Client: What are the two sequences?

Consultant: The target is a LexA family protein from Tepidiforma, possibly a single domain of it: MRPLVSDLELLRAIAAHIEEHGVPPTYRELAQRVGIRHVSVAFYGTCRLIDRGWVRMAWFARSRAIRITDAGRAALDSATPAEVTA

The starting binder is a nanobody of 118 residues: EVQLVESGGGLVQPGGSLRLSCTASGMTSDDYVMGWYRQAPGNQRELAATIMSDGLTIYADSVKGRFTISRDKNTVYLQMNSLKPEDTAVYYCHLLDLGGGPDDIQYWGQGTQVTVSS

Folding the sequences together gives this model.
């Protein structure tokens, strides 16, 4: 049905990385955080978030260009925080 | 250093077609993604299409069915059909280097103007 990592799960991972580290993740860091083996799959997932309007790419940044939009922030705030670790 | 050389822009009437091309040089690895973004005046730069090394393509909803991205080694093409006035923008070639450093480095072309008007 859906890919291994949902759009919301990926968005949560981006937000968590920013909170923990004060900077957006690289695509490699994002892949590692959500258990994706291939970095290109994390990039593909981020493009889905961009198309959905939850994330944008900061063209002026040389790296770490992922930015959460107001819409992405709203989606995070309305979601049930039911992530179970382990 | 990676350099991107774009061509193919211009002025066309609504319903017309254009083909953009972009050739990359200076890469130190094969692990990179190429694509096209566009920026209309007053707007942020937005994705049009991207293509990964394995051939997987991603299109913005606004261009699906009208634009086709393809890649031949280090050259990426954007075939734009059924052009509309809202497609008027500067189109930027984009390369994302995934292949070496601790950071993913992005590169941009100079931009090429596409104008769709009567």
């Amino acid at each position: 049905m859906r890919p291994l990592v949902s759009d919301l799960e990926l968005l949560r991972a981006i937000a968590a990385h920013i909170e923990e580290h004060g900077v957006p993740p690289t695509y490699r860091e994002l892949a590692q955080r959500v258990g994706i083996r291939h970095v290109s799959v994390a990039f593909y997932g981020t493009c889905r978030l961009i198309d959905r309007g939850w994330v944008r790419m900061a063209w002026f940044a040389r790296s770490r260009a992922i930015r959460i939009t107001d819409a992405g922030r709203a989606a995070l705030d309305s979601a049930t925080p039911a992530e179970v670790t382990a | 250093e990676v350099q991107l050389v774009e061509s193919g822009g211009g002025l066309v009437q609504p319903g017309g077609s254009l083909r953009l091309s972009c050739t990359a040089s200076g890469m130190t690895s094969d692990d990179y993604v190429m694509g096209w973004y566009r920026q209309a005046p007053g707007n942020q730069r937005e994705l049009a299409a991207t293509i990964m090394s394995d051939g997987l393509t991603i299109y913005a909803d606004s261009v699906k069915g009208r634009f086709t991205i393809s890649r031949d080694k280090n050259t990426v093409y954007l075939q734009m059909n059924s052009l509309k006035p809202e497609d008027t923008a500067v189109y930027y070639c984009h390369l994302l280097d995934l292949g070496g450093g601790p950071d993913d480095i992005q590169y941009w072309g100079q931009g090429t103007q596409v104008t769709v008007s009567s």

Numbering is sequential along each chain, with no antibody scheme applied.

Client: Where does the nanobody sit?

Consultant: On a site whose helices present target Y27, R28, V39, F43, Y44, C47 and D51, next to M57 on a strand and a loop running from A58 to A65. The binder's CDR2 lies over Y44, CDR3 stretches from Y27 to that loop, and framework residues meet M57 and W59. All structures and binding outcomes here are computational estimates, with no measurement behind them. Each variant is compared with the reference, meaning the best design so far, initially the starting one.

Client: What does I58->L do in CDR2?

Consultant: Predicted binding is essentially unchanged. Leucine rests against target Y44 and C47 as isoleucine does, and an added hydrogen bond involving the backbone, to Y44, brings no clear gain. The reference keeps I58.

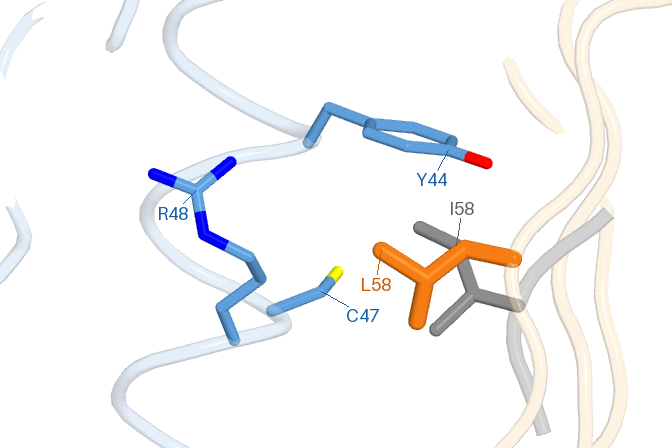
Binder I58->L near target Y44, C47 and R48, with the old side chain gray, the new one orange and target residues blue. Only one of the repeated predictions is pictured each time, with dashes for its possible hydrogen bonds; the description keeps to bonds found in a majority of the models.

Client: And T50->F/L56->W/Q106->I?

Consultant: The calculation disfavors it, and the binder cannot be placed reliably. In the reference, CDR2's T50 grazes target F43 and C47, L56 lies against Y44, and CDR3's Q106 hydrogen-bonds to the backbone of A58, A61 and R62. Isoleucine lacks glutamine's polar amide, and the new rings may crowd CDR2, but these effects cannot be separated.

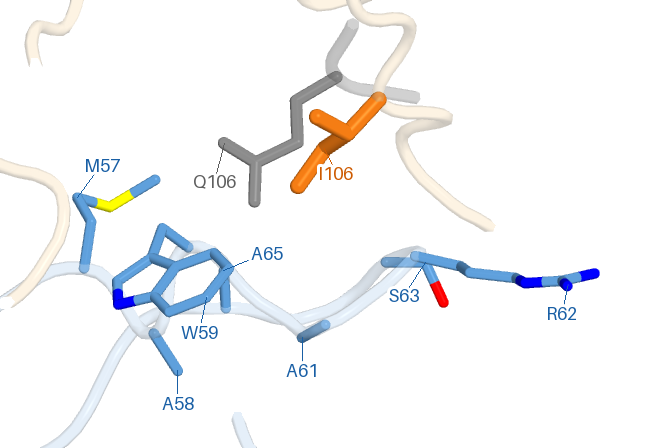
Binder Q106->I with target M57, A58, W59, A61, R62, S63 and A65.

Client: How about I105->S in CDR3?

Consultant: The modelled interface holds level. Isoleucine only brushes target R62 and S63. Serine settles against R62, as does binder Y107, while D103 loses its packing with S63. These small rearrangements seem to balance, and I105 stays.

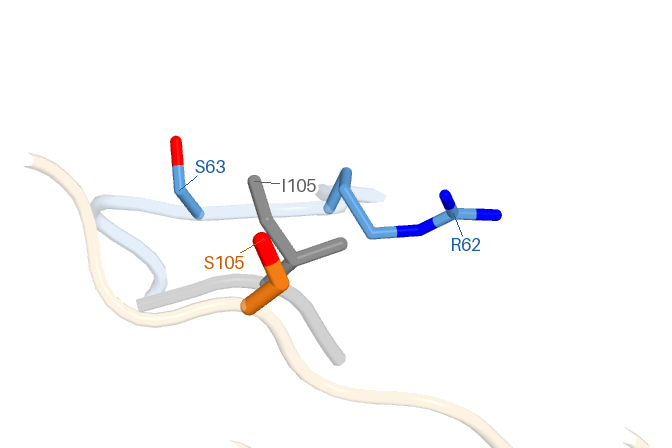
Binder I105->S beside target R62 and S63.

Client: What happens with D104->E?

Consultant: Predicted binding is improved, and this becomes the reference. The CDR3 aspartate sits against target T26 and Y27 and hydrogen-bonds to the Y27 backbone. Glutamate keeps all that and reaches the R28 backbone too. Its extra methylene probably positions the carboxylate better to accept bonds from backbone NH groups, outweighing the packing lost between binder D103 and target S63.

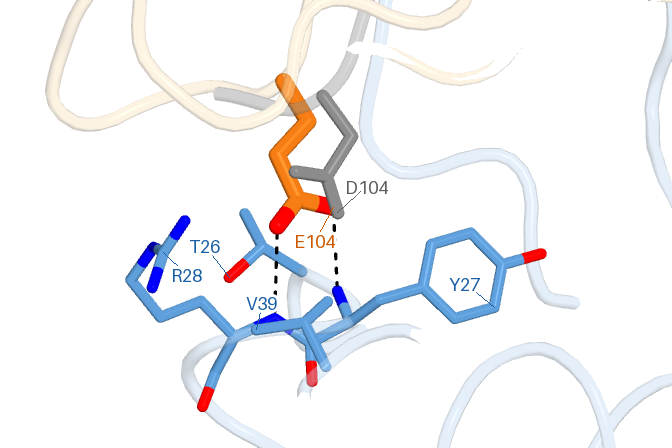
Binder D104->E with target T26, Y27, R28 and V39.

Client: What about L96->F?

Consultant: The modelled interface deteriorates sharply. Both side chains at this CDR3 position touch target Y27 and F43, so the contacts don't explain the drop. Possibly the space beside those rings accommodates leucine but not a larger, rigid ring.

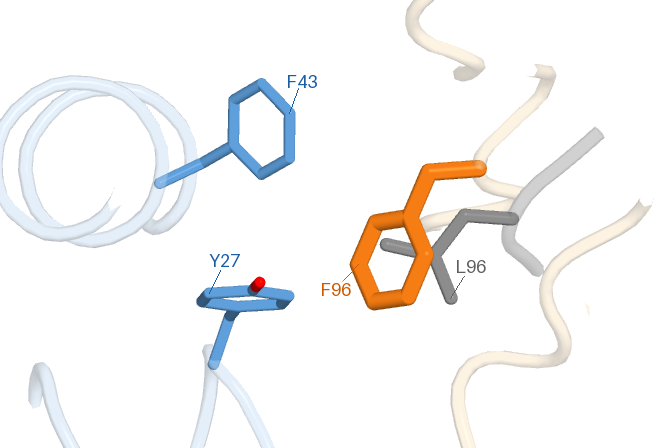
Binder L96->F next to target Y27 and F43.

Client: How does T50->D/D103->M fare?

Consultant: It is strongly disfavored by the calculation. Binder T50 leans on target F43 in the reference, whereas aspartate finds no lasting partner. In CDR3, methionine gives up D103's salt bridge to target R64 and merely skims S63. Either the lost ion pair or a new charge near a hydrophobic ring could be responsible.

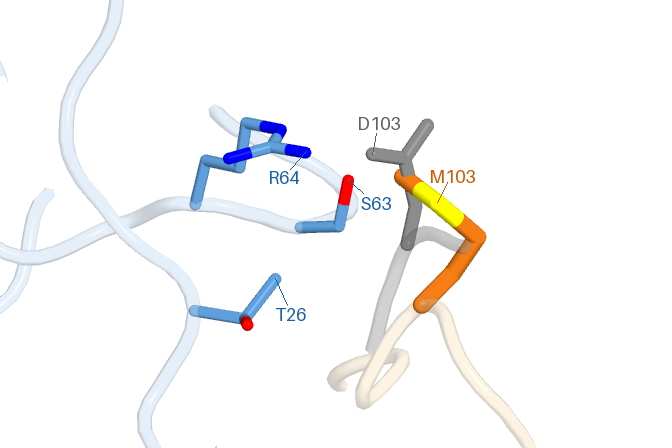
Binder D103->M with target T26, S63 and R64.

Client: And D54->F in CDR2?

Consultant: Predicted binding stays about the same. Aspartate has no consistent contact with the target, and phenylalanine picks up S40. A ring against a small polar residue at the periphery seems to offer little, so D54 remains.

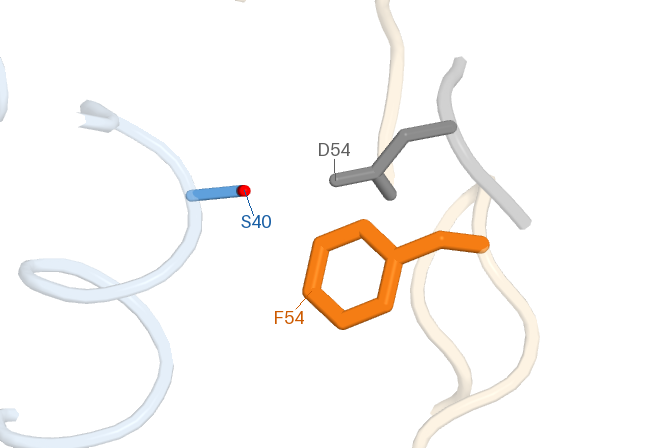
Binder D54->F near target S40.

Client: What comes of L56->M/T57->W/L96->W?

Consultant: Predicted binding is greatly reduced, with no trustworthy placement of the binder. In the reference, L56 and T57 of CDR2 engage target Y44, by packing and a backbone hydrogen bond respectively, while L96 meets Y27 and F43. Trouble from tryptophan at 96 would fit the phenylalanine result, although the other changes may contribute.

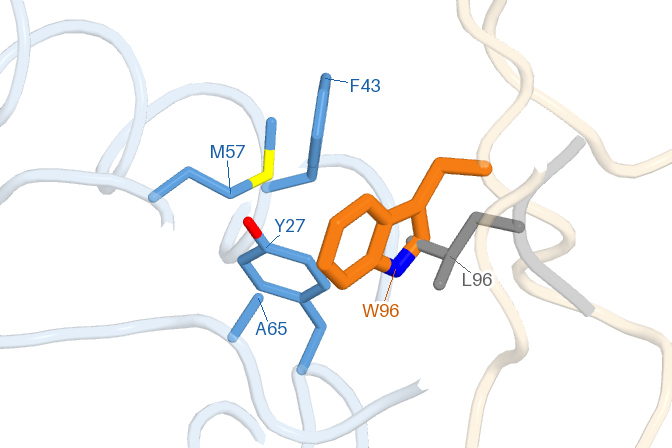
Binder L96->W with target Y27, F43, M57 and A65.

Client: What does D31->E do in CDR1?

Consultant: The calculation shows no real preference. Aspartate just reaches target R28, and glutamate lightly touches R28 and V39. The longer acid forms no salt bridge, and the reference stands.

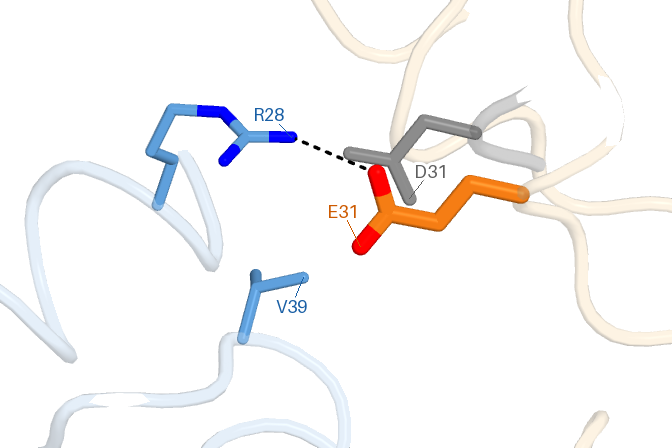
Binder D31->E near target R28 and V39.

Client: And M52->D/D54->F?

Consultant: The modelled interface is about as good as before. In CDR2, M52's packing with target S40 gives way to aspartate hydrogen bonds with S40 and Y44, and binder L56 gains a backbone bond to Y44. However, binder I58 loses C47, and F54 finds no stable contact. A polar residue appears tolerable at 52, but neither change is kept here.

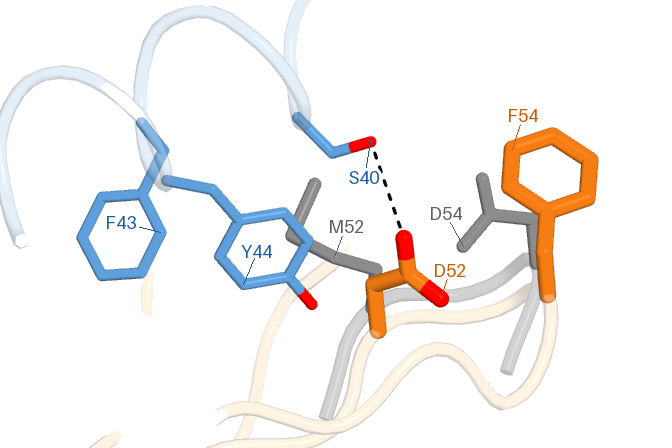
Binder M52->D/D54->F with target S40, F43 and Y44.

Client: How about L98->W/Q106->V, both in CDR3?

Consultant: Predicted binding falls steeply. Tryptophan retains leucine's backbone bond to target R28 and extends its packing from V39 to S40 and F43. Valine keeps the backbone pairing with R62 but cannot make glutamine's side-chain bonds to A58 and A61. Losing those is a plausible cause, though tryptophan's bulk cannot be ruled out.

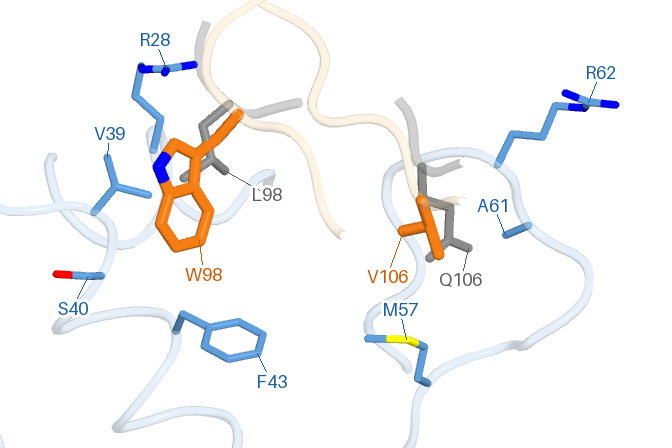
Binder L98->W/Q106->V with target R28, V39, S40, F43, M57, A61 and R62.

Client: What happens with E104->W?

Consultant: The calculation disfavors it heavily. Tryptophan still touches target T26 and Y27 and spreads across M57, S63, R64 and A65, but the hydrogen bonds to the Y27 and R28 backbone disappear. Contacts shift elsewhere too, with binder Y37 leaving M57 and I58 leaving Y44. Broader packing apparently cannot replace a well-placed carboxylate.

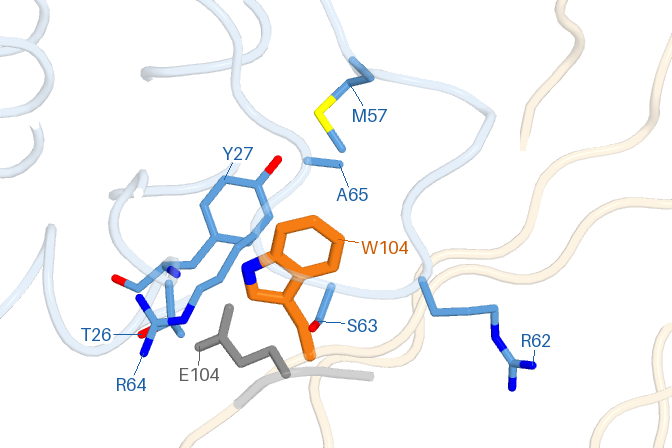
Binder E104->W with target T26, Y27, M57, R62, S63, R64 and A65.

Client: And T57->Y/E104->F?

Consultant: The modelled interface deteriorates badly, leaving the binder's position uncertain. Phenylalanine cannot supply E104's bonds to the backbone of target Y27 and R28, echoing the tryptophan result. Tyrosine might also disturb T57's backbone bond to Y44, so the blame may be shared.

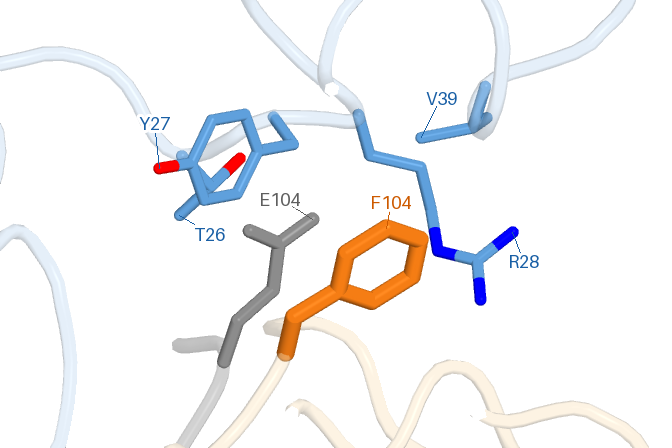
Binder E104->F with target T26, Y27, R28 and V39.

Client: What about D103->Q/E104->Q/Q106->Y?

Consultant: Predicted binding is much reduced, and no dependable complex emerges. This removes the CDR3 charge that pairs with target R64, neutralizes the carboxylate at Y27 and R28, and puts a ring where glutamine bonds to A58 and A61. The polar set probably matters, but this cannot show whether E104->Q alone is tolerated.

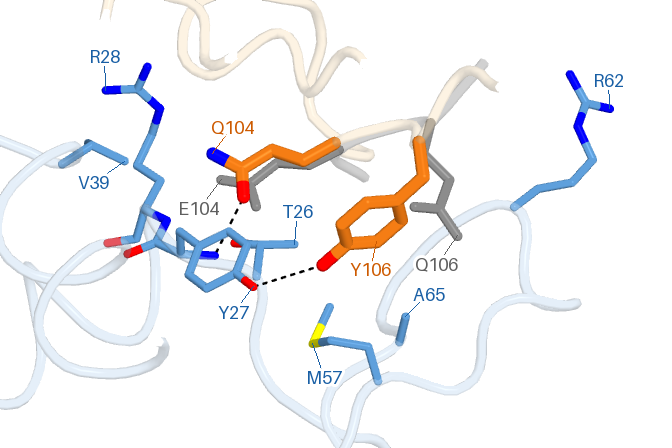
Binder E104->Q/Q106->Y with target T26, Y27, R28, V39, M57, R62 and A65.

Client: How does V33->A/I58->F/L98->A fare?

Consultant: The calculation favors it, and all three changes enter the reference. F58 keeps target Y44 and C47 and trades isoleucine's F43 contact for R48 and D51 farther along the helix. In CDR1, A33 still touches F43, while A98 lets go of V39 but retains the backbone bond to R28. Binder M52 also gains F43, and D61 a backbone bond to D51. The ring's wider coverage is an appealing explanation, but the smaller side chains could be easing the fit.

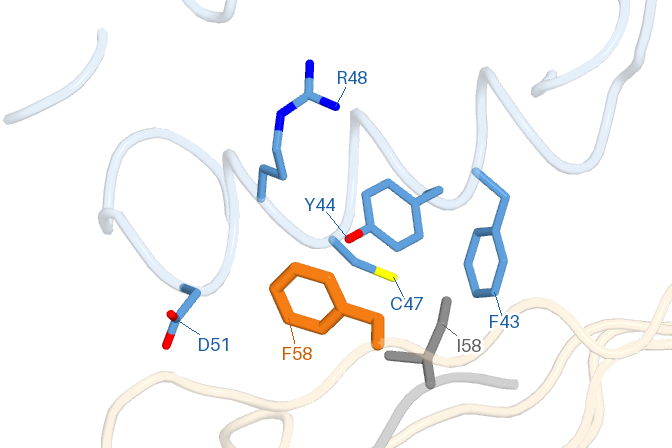
Binder I58->F with target F43, Y44, C47, R48 and D51.

Client: And M52->D/A98->F?

Consultant: The modelled interface improves, making this the new reference. Aspartate exchanges methionine's packing across target S40, F43 and Y44 for a hydrogen bond and packing with Y44, and binder L56 adds a backbone bond there. F98 loses alanine's bond to R28 but nestles against Y27, V39 and F43, a natural setting for an aromatic ring. Since D52 brought no net gain alongside F54, F98 may be the main contributor, though neither change is isolated.

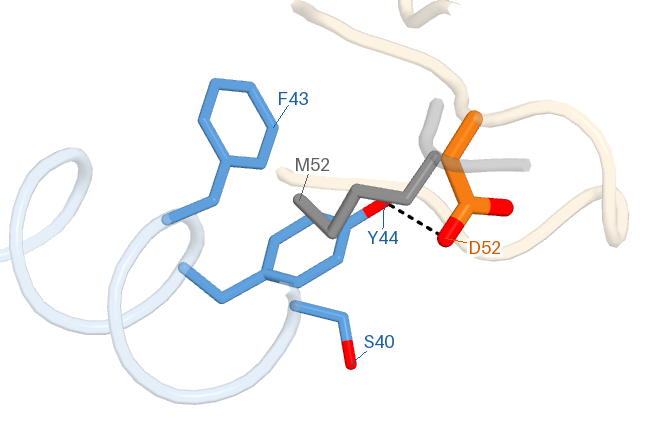
Binder M52->D with target S40, F43 and Y44.

Client: What does L56->V/F58->R/F98->S do?

Consultant: Predicted binding is severely reduced. V56 still touches target Y44 but lacks the backbone bond. R58 forms a salt bridge with D51 yet abandons Y44, and S98 leaves the Y27, V39 and F43 cluster with only faint contact at R28 and V39. The new ion pair seemingly cannot compensate for the lost aromatic packing.

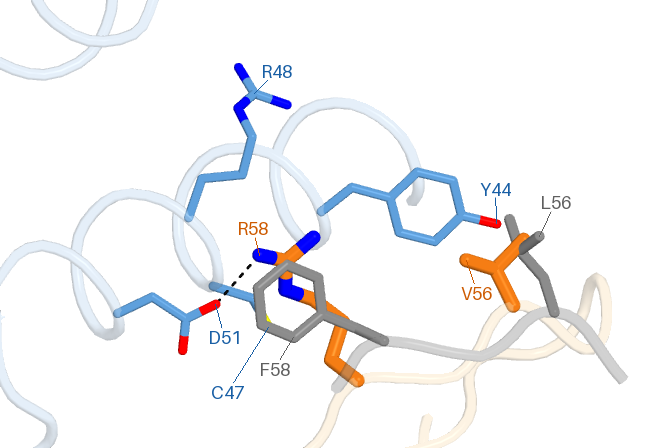
Binder F58->R/L56->V with target Y44, C47, R48 and D51.

Client: How about M34->I/Q106->D?

Consultant: The calculation comes out strongly against it. Neither residue at CDR1 position 34 holds a target contact, though an internal effect is possible. Aspartate at 106 loses glutamine's bonds to target A58, A61 and R62, hardly reaching W59 and R62. Framework Y37 and R45 also detach from M57 and W59, and a new salt bridge from binder D31 to R28 does not rescue it. The shorter side chain, unable to donate hydrogen bonds, is the likelier cause.

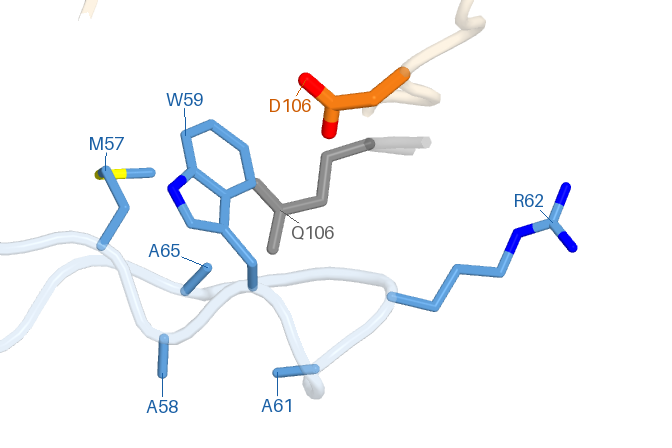
Binder Q106->D with target M57, A58, W59, A61, R62 and A65.

Client: And F58->L/L96->G/I105->L?

Consultant: The modelled interface deteriorates markedly. L58 holds target Y44 and C47 but falls short of R48 and D51, and G96 gives up Y27 and F43 altogether. L105 gains packing with R62, while binder D103 loses S63. Removing the side chain at 96 may leave a cavity, but the smaller residue at 58 could cost as well.

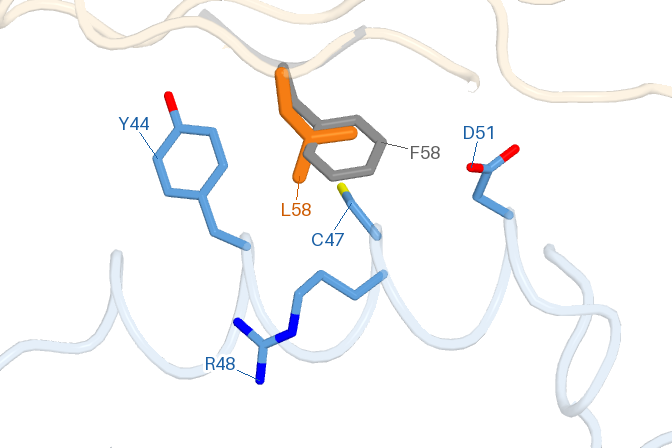
Binder F58->L with target Y44, C47, R48 and D51.

Client: Which design comes out best overall?

Consultant: The one carrying V33->A/M52->D/I58->F/L98->F/D104->E. Its predicted binding is far better than the starting design's, and its interface is modelled with confidence. Its sequence is: EVQLVESGGGLVQPGGSLRLSCTASGMTSDDYAMGWYRQAPGNQRELAATIDSDGLTFYADSVKGRFTISRDKNTVYLQMNSLKPEDTAVYYCHLLDFGGGPDEIQYWGQGTQVTVSS

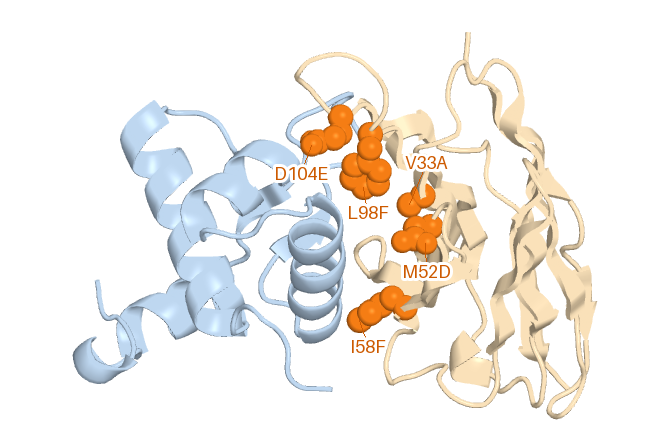
The whole final complex, with the target pale blue, the binder pale orange and side chains that differ from the start as orange spheres.

Client: So what does this target want from a binder?

Consultant: The predictions favor hydrophobic packing on the helices, combined with precisely placed polar groups. Binder L96 and F98 cover target Y27 and F43, with F98 also reaching V39 and the small A33 meeting F43. F58 spans Y44 to D51, while D52 and L56 engage Y44. Framework Y37, R45 and W108 support the M57 and W59 edge.

Among the polar groups, they favor glutamate at 104 for the backbone of target Y27 and R28, glutamine at 106 for that of A58 and A61, and aspartate at 103 for R64. The evidence is firmest for E104 and L96, where single changes shift predicted binding. The other preferences rest on combined changes and modelled contacts.

The calculations argue against aromatic rings at 96 or 104 and, less directly, against replacing Q106, neutralizing D103 or stripping the side chain from 96. Single changes at 31, 54 and 105 make little difference. Extra contact alone is a poor guide, especially when it costs a hydrogen bond to the target's backbone.